Client: This site mixes greasy side chains with acidic ones, so a partner has to cover nonpolar surface while accommodating negative charge. How does an 88-residue minibinder manage that on this EF-hand domain-containing protein?

The target sequence is: MIKGRLKNGFDIILQDEAVDDFEVFEALCDLEGDDADMKQILFIYRRLLGKEQYEALKAYLTEKDGRISLTEMMEILEEILGMSNETKNS

The starting binder is: DKEELEEILAELDEIEEELEEQEDEISPETAERIARRVRAILKRLGKRMKKRTMFALRLFFLFIRGSGNKFAHLIFIRKLKRAARRLQ

In silico complex, binder last:
Amino acid sequence: MIKGRLKNGFDIILQDEAVDDFEVFEALCDLEGDDADMKQILFIYRRLLGKEQYEALKAYLTEKDGRISLTEMMEILEEILGMSNETKNS
Amino acid sequence: DKEELEEILAELDEIEEELEEQEDEISPETAERIARRVRAILKRLGKRMKKRTMFALRLFFLFIRGSGNKFAHLIFIRKLKRAARRLQ
Repeated sequence: MIKGRLKNGFDIILQDEAVDDFEVFEALCDLEGDDADMKQILFIYRRLLGKEQYEALKAYLTEKDGRISLTEMMEILEEILGMSNETKNS
Repeated sequence: DKEELEEILAELDEIEEELEEQEDEISPETAERIARRVRAILKRLGKRMKKRTMFALRLFFLFIRGSGNKFAHLIFIRKLKRAARRLQ
């Protein structure tokens, strides 16, 4: 279990299986290209966080900002993926 | 410009060769060392690539950099090499 806090203050939990998930790997392979599909981004988000955390994150942003910024969601995804390796930076 | 891309491709070839020599499960120490080299390469490429391509490559990098699976790293390195070759 990997625990982290986003810059915006939201706490997340990633399961250890998330960093070894073949479906996420496949989606990332397909995402690289000229015709990136936003549905792949949504799939990656839901697969990494699970339904409950993903919905909670969106609710947190809506409460805090009144909207959910596309740019901020992309930056948050980078933060989430970056957390999987925090113990390796020692 | 073109010479820098050739240097990047040569370094990616070296990383690929090192990975091919590893056991199927690579150590955290090896993964971290490779990740540092790849991160530097991504920074050098960032000014030359489309923002969408760099975003996808960064996400992929962040996902695989901590993996002990040698195959995941090789697929990423080969994908990065192809993307760099398109800039030539």

Consultant: It meets the target mainly through its third and fourth helices. Every structure and outcome here is computed, not measured. Each variant is made from the best design so far and compared with it, and a mutation stays only if it improves the prediction.

Client: Suppose someone swaps in F63M. Is that a predicted upgrade for binding?

Consultant: No, a large downgrade. In the binder's third helix, F63 nestles among the target's V19, V24, F25, L28 and L81. With methionine, no reliable bound arrangement emerges. A flexible chain probably cannot fill this hydrophobic pocket as a broad ring does.

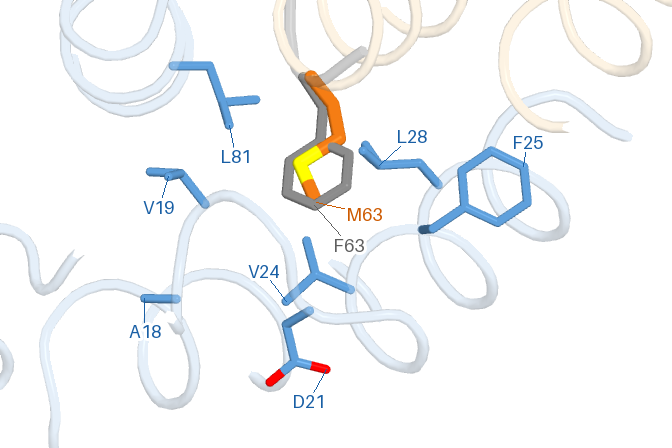
F63M near the target's V19, V24, F25, L28 and L81, with the old side chain gray, the new one orange and target residues blue. Dashes in these pictures mark polar contacts in a single prediction; the description keeps to bonds found in a majority of the models.

Client: Does the A72D variant outperform the best design so far in predicted binding?

Consultant: No, it underperforms badly. A72, in the binder's fourth helix, rests against the target's F25. Aspartate leaves the complex without a convincing placement, plausibly because it pushes a charge against a nonpolar ring.

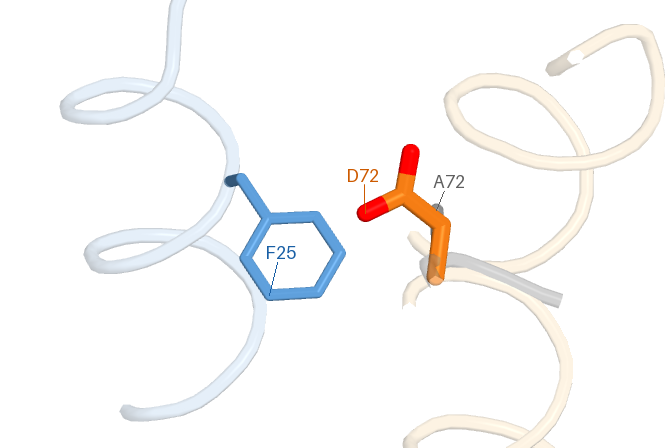
A72D beside the target's F25.

Client: Describe the change in predicted affinity from R65F.

Consultant: Predicted affinity falls. The binder's R65, late in the third helix, hydrogen-bonds to the backbone of the target's G82 and touches its N85. Phenylalanine keeps only the N85 contact. A bulky ring may suit this polar edge poorly, and the lost bond need not be the cause.

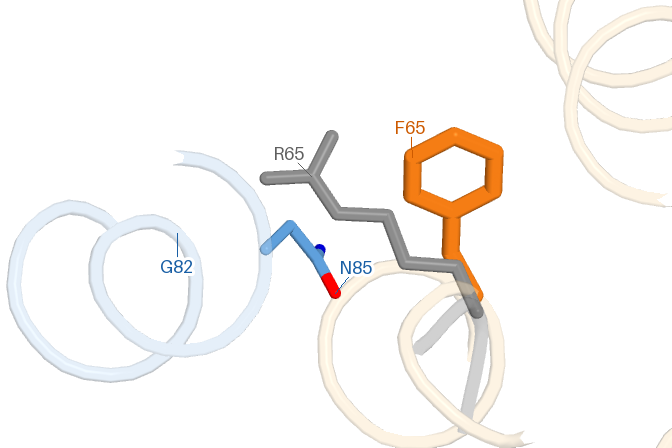
R65F with the target's G82 and N85.

Client: Would R86Y be an upgrade for predicted binding?

Consultant: No, a downgrade. R86, in the binder's fourth helix, forms a salt bridge with the target's E32, whereas tyrosine finds no lasting partner. The binder's L59 also loses touch with target L28, and its K79 no longer nestles against E32. Positive charge seems useful here.

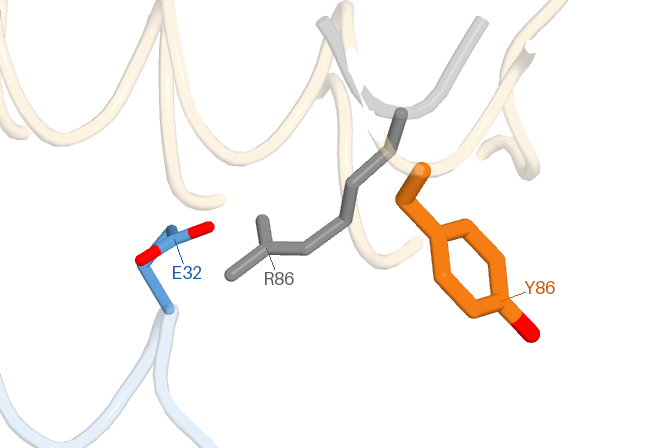
R86Y near the target's E32.

Client: Is the I75L variant expected to outperform the best design so far?

Consultant: No, it underperforms. Either side chain meets the target's F25 from the fourth helix, but with leucine the binder's L62 loses a backbone hydrogen bond to target N85. Moving the side chain's branch may shift how the helices sit.

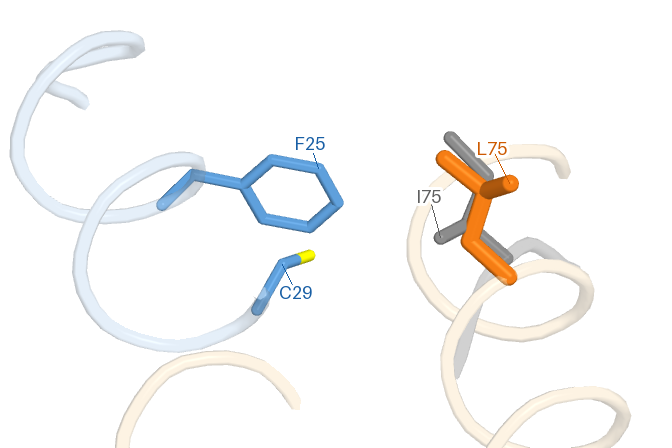
I75L alongside the target's F25 and C29.

Client: What happens to predicted affinity with L59R?

Consultant: It falls steeply. The binder's L59, in the third helix, lies among the target's L28, L77, E78 and L81. With arginine, the prediction settles on no trustworthy complex. Despite the nearby glutamate, burying a charge among leucines is probably too costly.

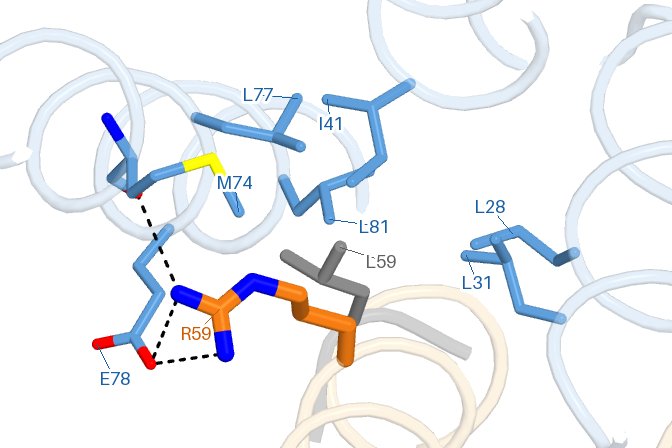
L59R amid the target's L28, L77, E78 and L81.

Client: Suppose R58Y goes in. Is that a predicted upgrade?

Consultant: No, a downgrade. From the third helix, the binder's R58 makes a salt bridge to the target's E78. Tyrosine merely leans on that glutamate, and binder L59 loses its contact with target L28. Touching the acid appears to be a poor substitute for pairing with its charge.

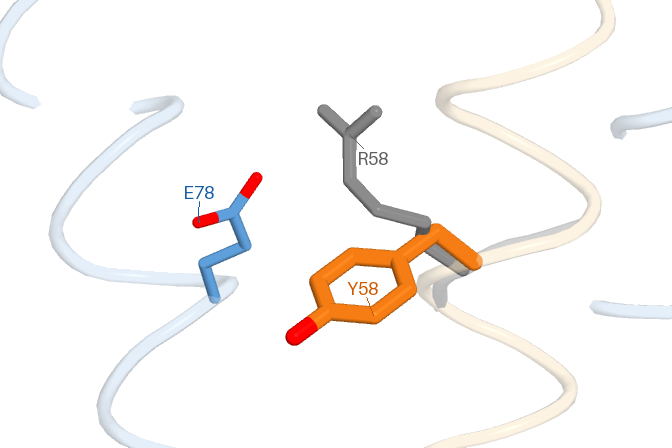
R58Y next to the target's E78.

Client: Does the A56V variant beat the best design so far at modelled binding?

Consultant: No, it underperforms. Valine touches the target's L31 and E32 from the third helix, just as alanine does, but other contacts disappear: binder L57 with target E32, binder L59 with target L28, and binder K79's hydrogen bond to the target's C29 backbone. The extra bulk may wedge the surfaces apart.

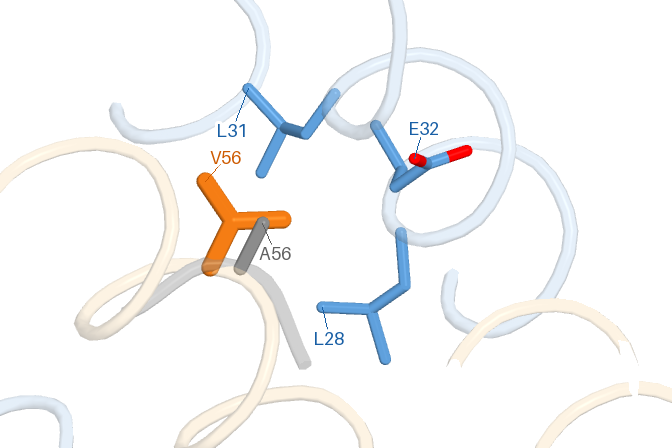
A56V with the target's L28, L31 and E32.

Client: How does predicted affinity change with F63Y?

Consultant: It rises, and this becomes the best design so far. Tyrosine keeps the ring's contacts with the target's V19, V24, F25, L28 and L81, and adds hydrogen bonding to the target backbone at A18, V19, D20 and D21. A backbone hydrogen bond also links it to target N85. The likely advantage is that the ring still fills the pocket while the hydroxyl reaches polar groups at its rim.

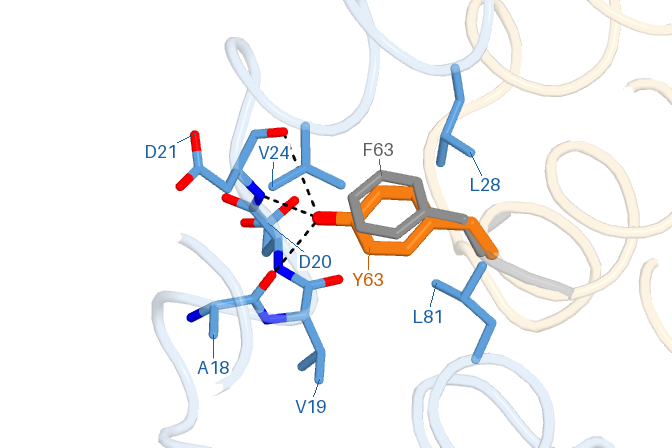
F63Y among the target's A18, V19, D20, D21, V24, L28 and L81.

Client: With Y63 now in the binder, would R86E be a predicted upgrade?

Consultant: No, a downgrade. The salt bridge to the target's E32 goes, and glutamate makes no consistent contact, although binder F55 gains one with target E78. Like charges may repel, but since tyrosine also fares worse here, losing the bridge could be explanation enough.

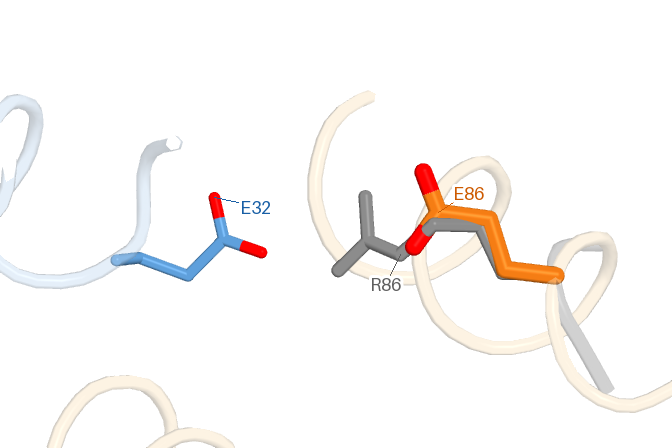
R86E near the target's E32.

Client: Does the L62S variant outperform the best design so far in predicted binding?

Consultant: No, they perform alike, so leucine stays. In the binder's third helix, L62 touches the target's E78, L81 and G82. Serine keeps only L81 and gains a backbone hydrogen bond to target N85. Elsewhere, the binder's R52 meets target G33 and forms a salt bridge with D35, while its R58 presses closer to E78. In exchange, binder A56 and L57 leave target E32, and binder R65 loses its bond to G82. The gains and losses seem to cancel.

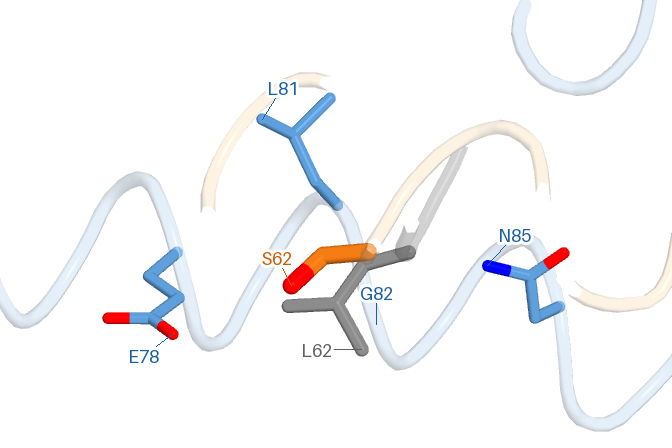
L62S with the target's E78, L81, G82 and N85.

Client: Describe the effect of T53N on predicted affinity.

Consultant: It holds steady, and threonine is retained. Both small polar side chains lie against the target's E32 from the third helix, which suggests that this spot has some latitude.

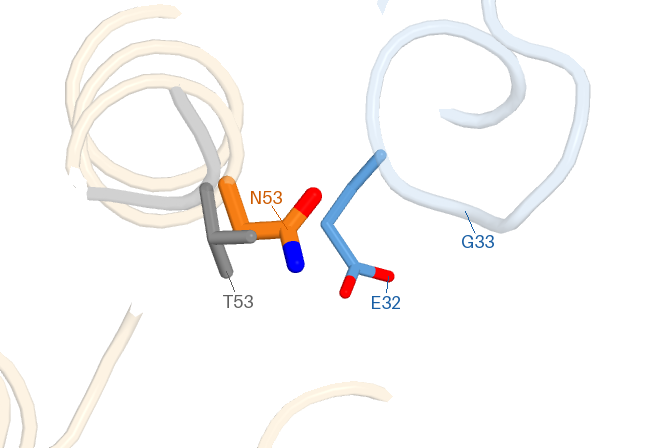
T53N beside the target's E32 and G33.

Client: Suppose someone swaps A56V into the binder carrying Y63. Is that a predicted upgrade?

Consultant: No, a downgrade. Valine keeps the target's L31 but loses E32, as does the neighbouring binder L57. Binder F55 gains contact with target E78, while Y63 loses its hydrogen bond to the target's V19 backbone. In both backgrounds, there appears to be too little room for valine.

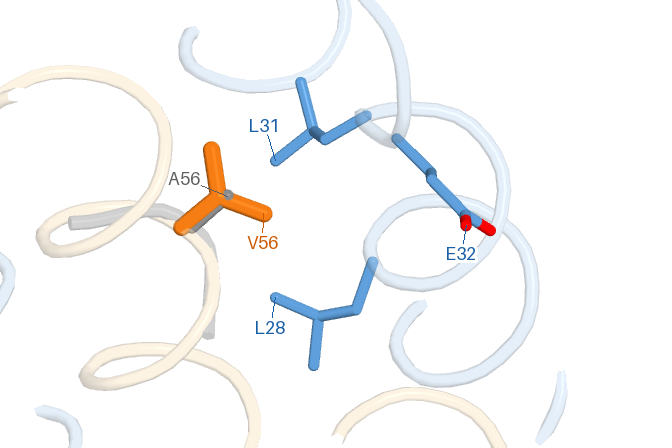
A56V by the target's L28, L31 and E32.

Client: Is the L59Q variant expected to outperform the best design so far?

Consultant: No, it underperforms by a wide margin. Glutamine touches the target's E78 and L81, as leucine does in this design, so the contacts alone do not explain the drop. Taken with arginine, it suggests that this sheltered position resists polar groups, charged or not.

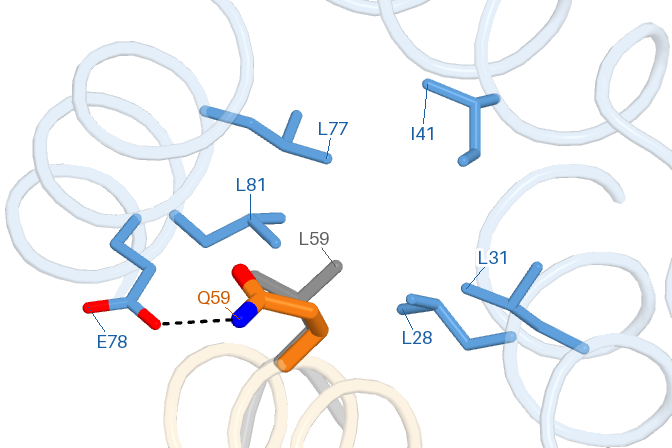
L59Q among the target's L28, L31, L77, E78 and L81.

Client: What does I75L do to predicted affinity now that the binder has Y63?

Consultant: Predicted affinity falls. The contact with the target's F25 persists, and no change in partners accounts for the result. Leucine trails in both backgrounds, so isoleucine's particular shape probably matters.

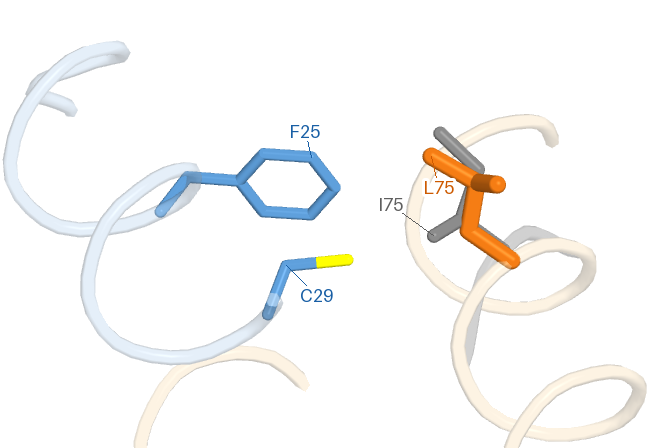
I75L next to the target's F25 and C29.

Client: Would swapping in R65A be an upgrade for predicted binding?

Consultant: Yes, an upgrade, and it is kept. Alanine gives up the hydrogen bond to the target's G82 backbone and only grazes N85. Binder Y63 trades its backbone bond to target N85 for one to K88, and binder G66 now bonds to N85 through the backbone. The binder's F55 gains target E78, while its L62 loses G82. A small side chain may let the end of the helix settle better, which would fit phenylalanine's poorer showing, though that comes from a different background.

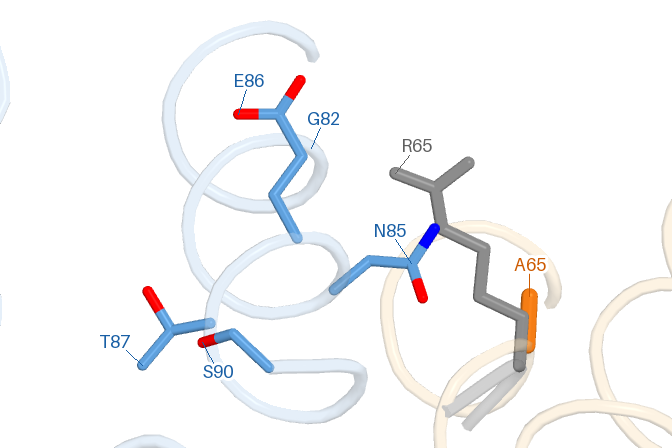
R65A near the target's G82, N85, E86, T87 and S90.

Client: Which design comes out best overall?

Consultant: The one carrying F63Y+R65A. Its predicted binding is far better than the starting binder's, and its interface is modelled with confidence.

Its sequence is: DKEELEEILAELDEIEEELEEQEDEISPETAERIARRVRAILKRLGKRMKKRTMFALRLFFLYIAGSGNKFAHLIFIRKLKRAARRLQ

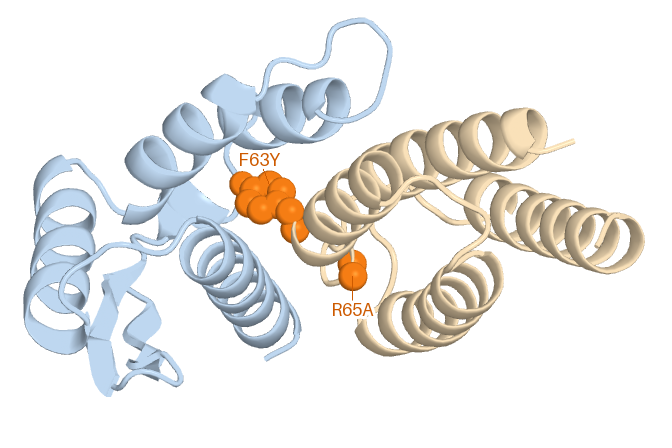
The whole final complex, with the target pale blue, the binder pale orange and the side chains that differ from the start as orange spheres.

Client: So what does this target want from a binder?

Consultant: The predictions favor a hydrophobic centre with charge pairs around it. In the binder, position 63 does best with tyrosine, whose ring fills the pocket while its hydroxyl reaches the target backbone. Position 59 favors leucine, and 75 favors isoleucine against the target's F25. The binder's F55, F60 and I64 extend that nonpolar face, though no variant probes them.

At the edges, the predictions favor arginine at binder positions 58 and 86, paired with the target's E78 and E32, and the binder's K79 also bridges to E32. Alanine suits binder positions 56 and 65, while 53 tolerates asparagine and 62 serine. The things to avoid in the binder are polar or charged side chains at 59, an acid at 72, losing the ring at 63, added bulk at 56, a phenylalanine at 65, and giving up either arginine salt bridge.